# A nanobody at the loops of a LuxR-related regulator

The starting design is a 118-residue nanobody set against a LuxR C-terminal-related transcriptional regulator from an unclassified Streptomyces. All structures and effects described here come from computation, with no experiment behind them.

Target: MTSQTTALMTDRARVIIEHLARGDLRKETARILGIAESSLYREIATTCRKLDIPVRTAAAVNTALSKQLITLPPGEPVDLTKAQIDVLRLIAAGRGTSEIAAMYGIAPDTVRYHVGRIRKALGARHRAHAVALGWQRGILGPSEKPPSSSAPAAPPAG

Starting design: QVQLVESGGGLVQAGGSLRLSCAASGSTVSFNYMGWYRQAPGKERELVAAILAVDDSTYYADSVKGRFTISRDNAKNTVYLQMNSLKPEDTAVYYCAAIDASTARTYWGQGTQVTVSS

Predicted complex (target, then binder):
Amino acid sequence: MTSQTTALMTDRARVIIEHLARGDLRKETARILGIAESSLYREIATTCRKLDIPVRTAAAVNTALSKQLITLPPGEPVDLTKAQIDVLRLIAAGRGTSEIAAMYGIAPDTVRYHVGRIRKALGARHRAHAVALGWQRGILGPSEKPPSSSAPAAPPAG
Amino acid sequence: QVQLVESGGGLVQAGGSLRLSCAASGSTVSFNYMGWYRQAPGKERELVAAILAVDDSTYYADSVKGRFTISRDNAKNTVYLQMNSLKPEDTAVYYCAAIDASTARTYWGQGTQVTVSS
């Protein structure tokens, strides 16, 4: 860890983010580290504010990978639809369900449907894990295009 | 528009070495991910090695660890697979794969045959 890396992220925050990136749930991570979930959340929030990113675990994982504060080995490619890629990039940027819904003029449940499909396709346990898997499989990376302003395709009725 | 072209395949005796190359054409495309797959007759395609553009982190299948090395030349959009201590079971068509940074689309090469004689 360089001194610049330590200034952006504490060792404790890095370990929390590594667990989340590998798919551990917040509860599991807190238990492994012997801390309260509220302490885990506080560490993530402080880190996100220092990095000037939204206070979300997905954004923390995305930024940690982008800045090489953590590393993960590559995995097998997975093809996602354009709509799934766009939604995943917004999640990585720290947009929540309601923000994504508002951006596209669609129902929040439609966004949750897309997130569910992304998680199934990647084998992700949560949104931050989906972001990590996206990096490992080349869907996300340092030179990605801004997400499209067009709404993703509506899901099947249901 | 983007084409991946593999080269360096051929016939080699067991214990020998080959170096595969995969060059991308198509102007200024950047890749998040480049890798090598192989498919033997009657078998499913398997990931052999991969490398991420962000930090050059790598993956190797257990069957090739210590014998194969993936590397890339970012300036030329080229990925290499150095294959040492080759075995007859390494006989396969080897495919280059790359994932476009902008679209996240996977591009595949047409494959190069590697045959390892006993």

Residues are numbered sequentially along each chain, without an antibody numbering scheme. The nanobody's CDR2 and framework rest on the target's proline-rich loop, from Leu72 to Pro77. CDR1 bridges that loop and a C-terminal loop beginning at target Gly138, while CDR3 reaches the helix bearing target Ile85 and Arg89. Each variant is built on, and compared with, the working design, meaning the best one so far.

## CDR2 and its neighbours

Leu52Tyr replaces a CDR2 leucine that packs against target Pro74 and Gln136. With this substitution, predicted binding gets far worse. The variant cannot be placed on the target with confidence, which suggests that the space between loop and helix does not accommodate an aromatic ring.

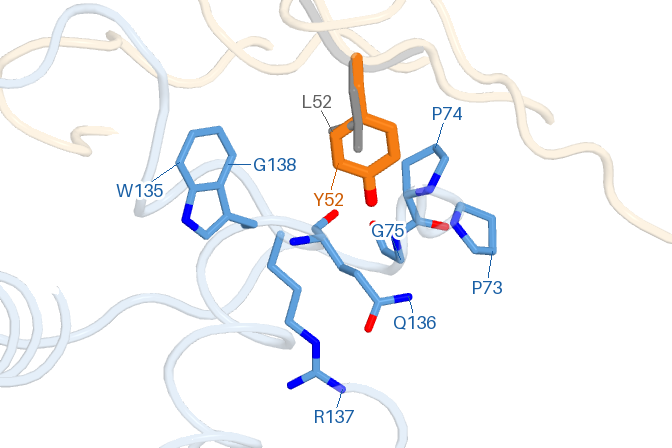
Leu52Tyr overlaid on the earlier pose, with the old side chain gray, the new one orange, and target residues such as Pro74 and Gln136 blue. Here and below, any dashes link polar atoms that lie close in one sampled model; some don't hold up in repeat predictions, and the text doesn't count them.

Asp55Asn/Ser102Asn alters a CDR2 residue lying against target Gln68 and a CDR3 residue whose backbone hydrogen-bonds to target Arg89. In a word, the predicted effect is neutral. Both contacts survive, as might be expected when one side chain keeps its shape and the other position binds through its main chain.

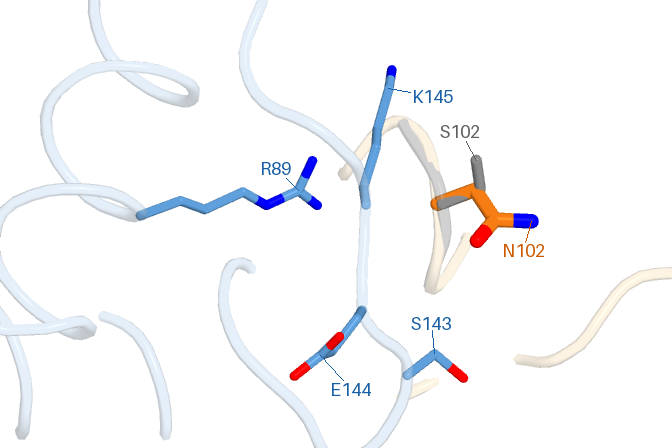
Ser102Asn beside target Arg89, Ser143 and Lys145.

Asp55Gly removes the side chain that meets target Gln68. Of the two, the working design and this variant, the better predicted binder is the variant, so it is carried forward. Gly55 hardly reaches Gln68, and the neighbouring Val54 now packs against that residue instead of hydrogen-bonding to it. Since asparagine brought no gain in the previous pair, the benefit may come from room or backbone freedom more than from losing a charge.

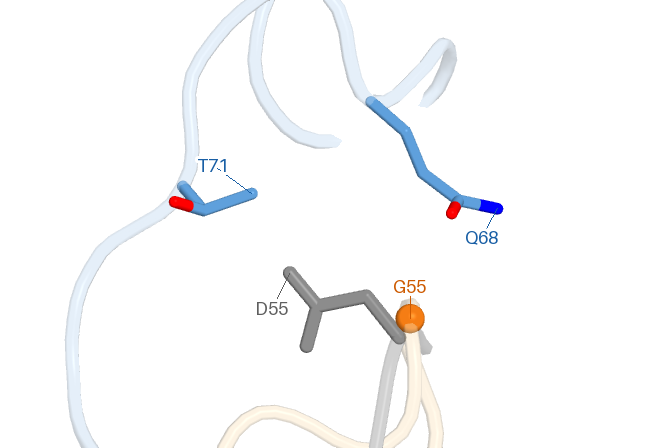
Asp55Gly near target Gln68 and Thr71.

Asn32Val/Tyr33Val/Ala50Val/Val54Leu spans CDR1 and CDR2. Asn32 hydrogen-bonds to the backbone of target Gly138 and Leu140, and Tyr33 to that of Gly75. Tyr33 and Ala50 both touch target Pro74, while Val54 meets Gln68 and Trp135. When it comes to this set, modelled binding gets much worse. No reliable pose emerges. Valine side chains cannot form hydrogen bonds, a plausible cost, but the blame cannot be divided among the four changes.

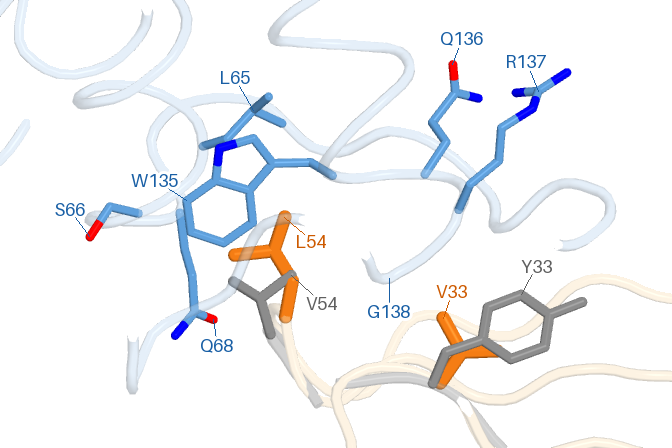
Tyr33Val and Val54Leu overlaid on the earlier pose, near target Gln68, Trp135 and Arg137.

## CDR3 and the rim of the interface

Tyr59Gly/Ala101Gly trims a CDR2 ring that rests on target Pro74 and a CDR3 alanine whose backbone bonds to target Arg89. The one-word summary of the prediction is better, and this becomes the working design. Gly59 all but leaves Pro74, and Gly101 keeps its bond. Elsewhere, Asn32, Tyr33 and Ala53 gain packing on target Gly141, Gly138 and Pro142, respectively. Less bulk may let the nanobody settle against the C-terminal loop, though neither glycine is tested alone.

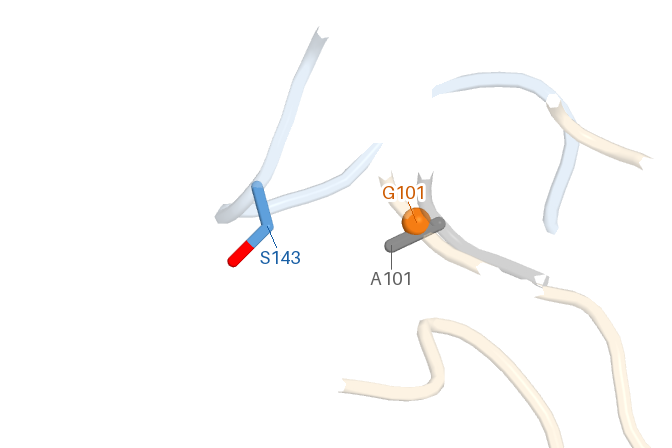
Ala101Gly beside target Ser143.

Ser30Leu/Ile99Lys changes a CDR1 serine that grazes target Ser143 and a CDR3 isoleucine packed on target Pro77 and Gly138. Between the working design and this variant, neither is predicted to bind appreciably better, so the working design stays. Leu30 packs on target Pro142 and bonds through its backbone to Ser143, while Lys99 gives up Pro77 and forms a salt bridge with target Asp79. New polar contacts may only repay the cost of displacing water.

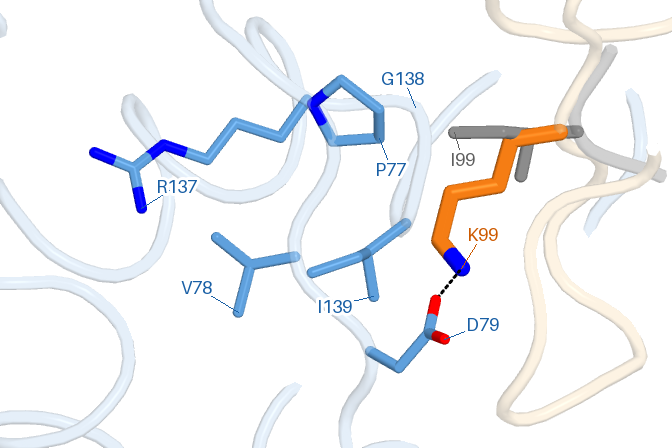
Ile99Lys among target Pro77, Asp79 and Gly138.

Thr103Gln lengthens a CDR3 residue that only brushes target Ile85 and Arg89. Here, computed binding gets worse. Gln103 finds no firm partner, and Ser102 loses its backbone bond to Arg89. Even a residue with little contact of its own may help hold a loop in shape.

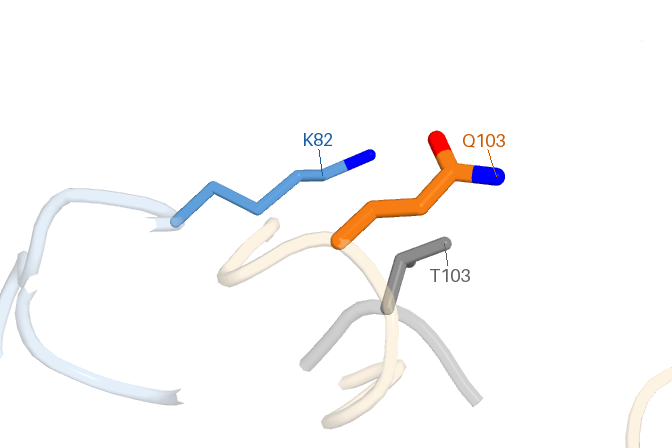
Thr103Gln near target Lys82.

## Around the C-terminal loop and Arg89

Asn32Asp/Ser57Leu/Gly59Val/Gly101Ser touches all three CDRs. Asn32 bonds to the target's C-terminal loop, Ser57 to the backbone of target Leu72, and Gly101 to target Arg89, while Gly59 sits just off Pro74. In brief, the prediction is far worse. The modelled placement becomes uncertain. Aspartate lacks asparagine's ability to donate hydrogen bonds to backbone carbonyls, which is one possible cause among several.

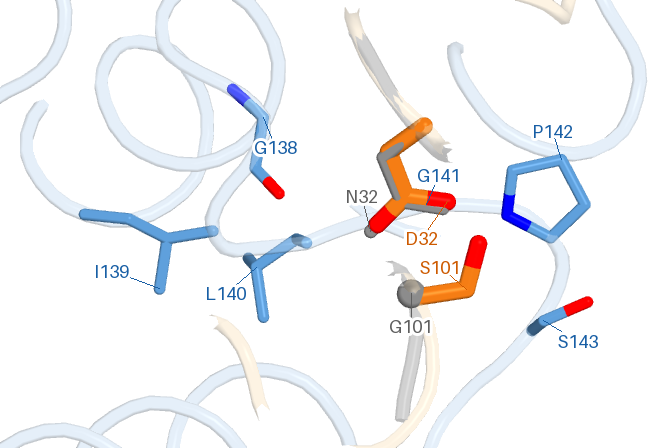
Asn32Asp and Gly101Ser overlaid on the earlier pose, along target Gly138 to Ser143.

Gly101Asn/Ala104Tyr enlarges two CDR3 residues, the glycine bonded to target Arg89 and an alanine packed against target Ile85 and Ile139. Of the two designs, the working design is by far the better predicted binder. Tyr104 keeps that packing and adds hydrogen bonds to target Arg89 and Glu144, but positions 101 and 102 both lose their backbone bonds to Arg89. The added bulk probably displaces the loop, at a cost the new bonds do not cover.

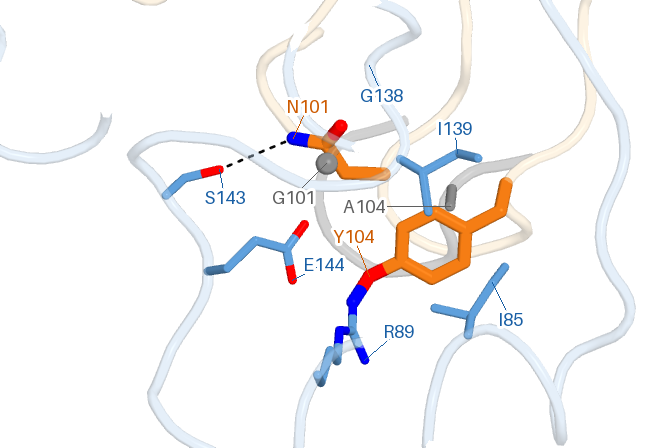
Gly101Asn/Ala104Tyr with target Ile85, Arg89, Ile139 and Glu144.

Asn32Ser shortens the CDR1 side chain that bonds to the backbone of target Gly138 and Leu140 and packs on Gly141. With this change alone, expected binding gets far worse. Ser32 holds only Gly138, and Ala53 loses target Pro142. Asparagine's longer amide seems necessary to hold this loop at more than one point.

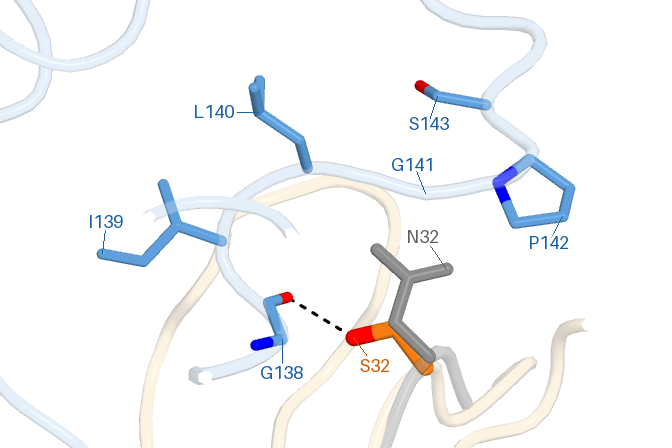
Asn32Ser facing target Gly138, Leu140 and Gly141.

Asn32Gln/Ile51Tyr/Gly59Trp/Ser102Glu enlarges that same asparagine, two CDR2 residues on the fringe of target Pro74, and the serine bonded to target Arg89. Summed up, the computed result is much worse. No trustworthy pose is found, so there are no contacts to explain the loss, although crowding is plausible.

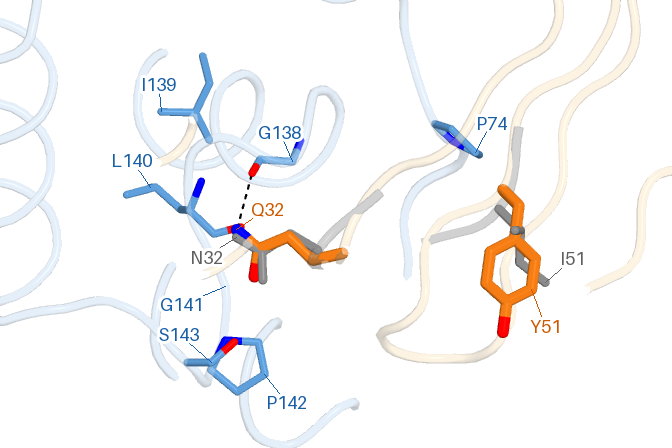
Asn32Gln and Ile51Tyr with target Pro74 and the loop from Gly138 to Ser143.

## Between the two target loops

Ser57Thr/Ile99Arg/Ser102Pro/Thr106Leu changes one CDR2 and three CDR3 positions. Ser57 bonds to target Leu72, Ile99 packs on Pro77 and Gly138, Ser102 bonds to Arg89, and Thr106 skims Pro77. Set beside the working design, the variant is the better predicted binder and takes its place.

Arg99 hydrogen-bonds to the backbone of target Val78 and Arg137, linking the two sides of the site, and Leu106 takes over the packing on Pro77. Pro102 retains the Arg89 bond and adds packing on target Ser143 and Lys145. Thr57 drops the Leu72 bond, while Asn32 swaps target Leu140 for Ser143 as a backbone partner. Broader contact and a stiffer CDR3 may both help, but the credit belongs to the set.

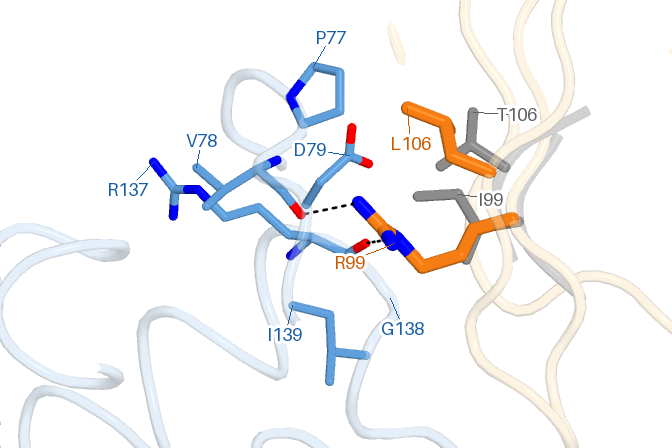
Ile99Arg and Thr106Leu near target Pro77, Val78 and Arg137.

Leu52Asn puts a polar residue of similar size in place of the leucine against target Pro74 and Gln136. As for predicted binding, it gets far worse. Asn52 scarcely meets Pro74, and Val54 comes away from target Gln68 and Trp135. Taken with the tyrosine result, this suggests that the site needs both leucine's shape and its nonpolar surface.

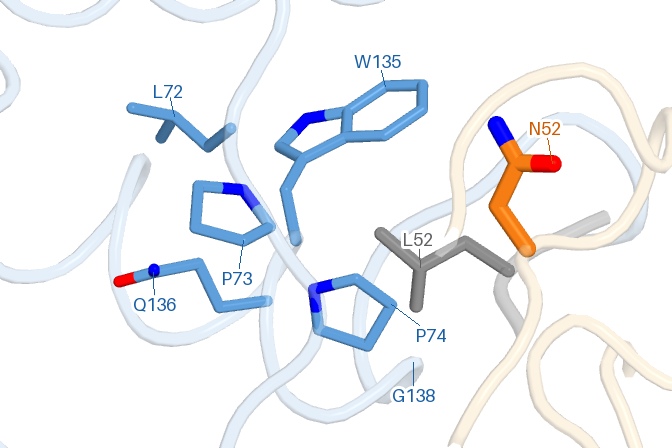
Leu52Asn between target Pro74, Trp135 and Gln136.

Leu52Phe/Thr58Arg/Gly101Pro/Pro102Ala changes the same leucine, a CDR2 threonine at the edge of target Pro73 and Pro74, and both CDR3 residues bonded to target Arg89. The short verdict from modelling is far worse. The variant has no dependable pose. This fits a poor tolerance for rings at position 52, though moving the proline could also reshape CDR3.

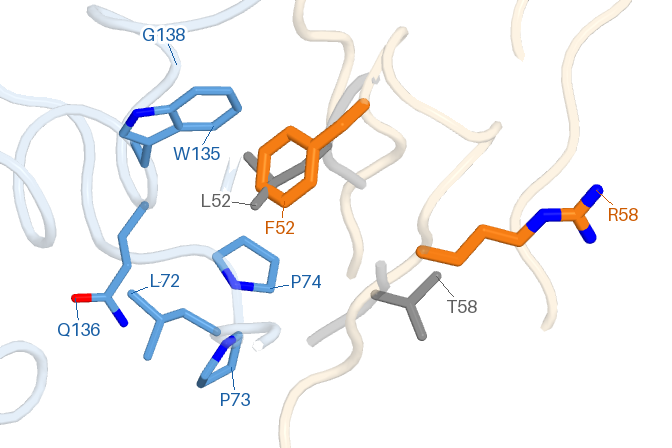
Leu52Phe and Thr58Arg near target Pro73, Pro74 and Gln136.

Arg99Lys/Pro102Ala replaces the arginine linking target Val78 and Arg137 and the proline packed on target Ser143 and Lys145. Of the two designs, the working design is expected to bind better. Lys99 keeps the Val78 bond and forms a salt bridge with target Asp79, but loses the Arg137 bond. Ala102 retains only the bond to Arg89. Either loss could matter, and again a variant with this salt bridge shows no gain.

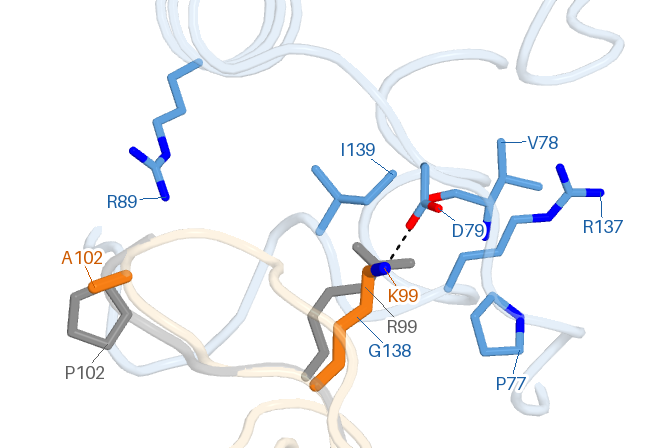
Arg99Lys/Pro102Ala with target Val78, Asp79, Arg89 and Arg137.

Gly101Glu adds an acidic side chain where the nanobody's backbone bonds to target Arg89. In this case, modelled binding gets worse. Glu101 keeps the bond and packs on target Ser143, but Ser30 and Asn32 both lose their hydrogen bonds to that serine. The glutamate appears to intrude on CDR1's contacts, and the nearby target Glu144 may also repel it.

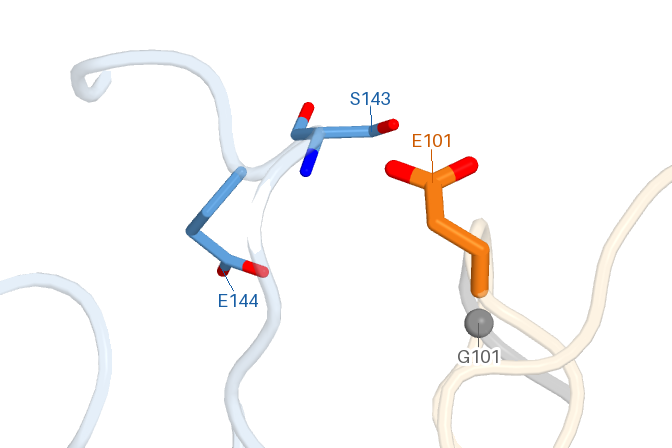
Gly101Glu beside target Ser143 and Glu144.

Tyr33Glu/Gly55Ser/Arg99Val/Leu106Asn replaces the tyrosine on target Pro74, Gly75 and Arg137, the glycine near Gln68, the bridging arginine, and the leucine on Pro77. Put briefly, the prediction is far worse. The nanobody adopts a different pose, with Glu33 forming a salt bridge to target Arg95, and Val99 and Asn106 against target Ala93. Removing several supports at once probably costs it the original fit.

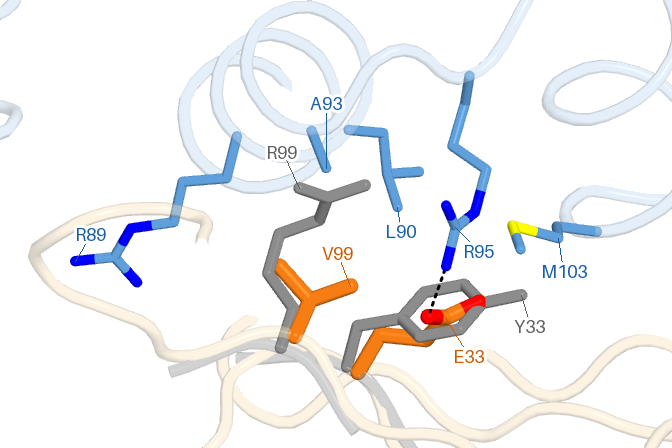
Tyr33Glu and Arg99Val near target Leu90, Ala93 and Arg95, with the earlier binder overlaid on the new pose.

## What the target asks of a binder

The best design overall carries Asp55Gly/Ser57Thr/Tyr59Gly/Ile99Arg/Ala101Gly/Ser102Pro/Thr106Leu. It is predicted to bind far better than the starting design, with a confidently modelled interface.

Final design: QVQLVESGGGLVQAGGSLRLSCAASGSTVSFNYMGWYRQAPGKERELVAAILAVGDTTGYADSVKGRFTISRDNAKNTVYLQMNSLKPEDTAVYYCAARDGPTARLYWGQGTQVTVSS

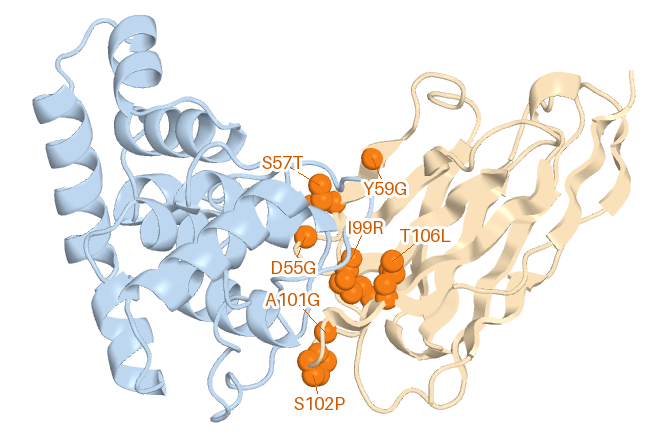
The final complex, with the target pale blue, the binder pale orange, and side chains that differ from the start as orange spheres.

The predictions favor a binder that packs against the target's loop prolines and hydrogen-bonds to its exposed backbone. The clearest preferences are Leu52, nonpolar and compact against target Pro74, and Asn32, whose amide holds the C-terminal loop. Glycine is favored at binder positions 55 and 101, where space seems limited. Arg99 bridging the site, Pro102 on the C-terminal loop and Leu106 on target Pro77 are supported as a group. Tyr33 and a small Ala104 persist in the best design, though neither is tested alone.

The predictions disfavor aromatic or polar replacements for Leu52, shortening Asn32, and CDR3 changes that break the backbone bonds to target Arg89. They also caution against trading these contacts for a new salt bridge or hydrogen bond, since several variants gain one with no improvement in predicted binding.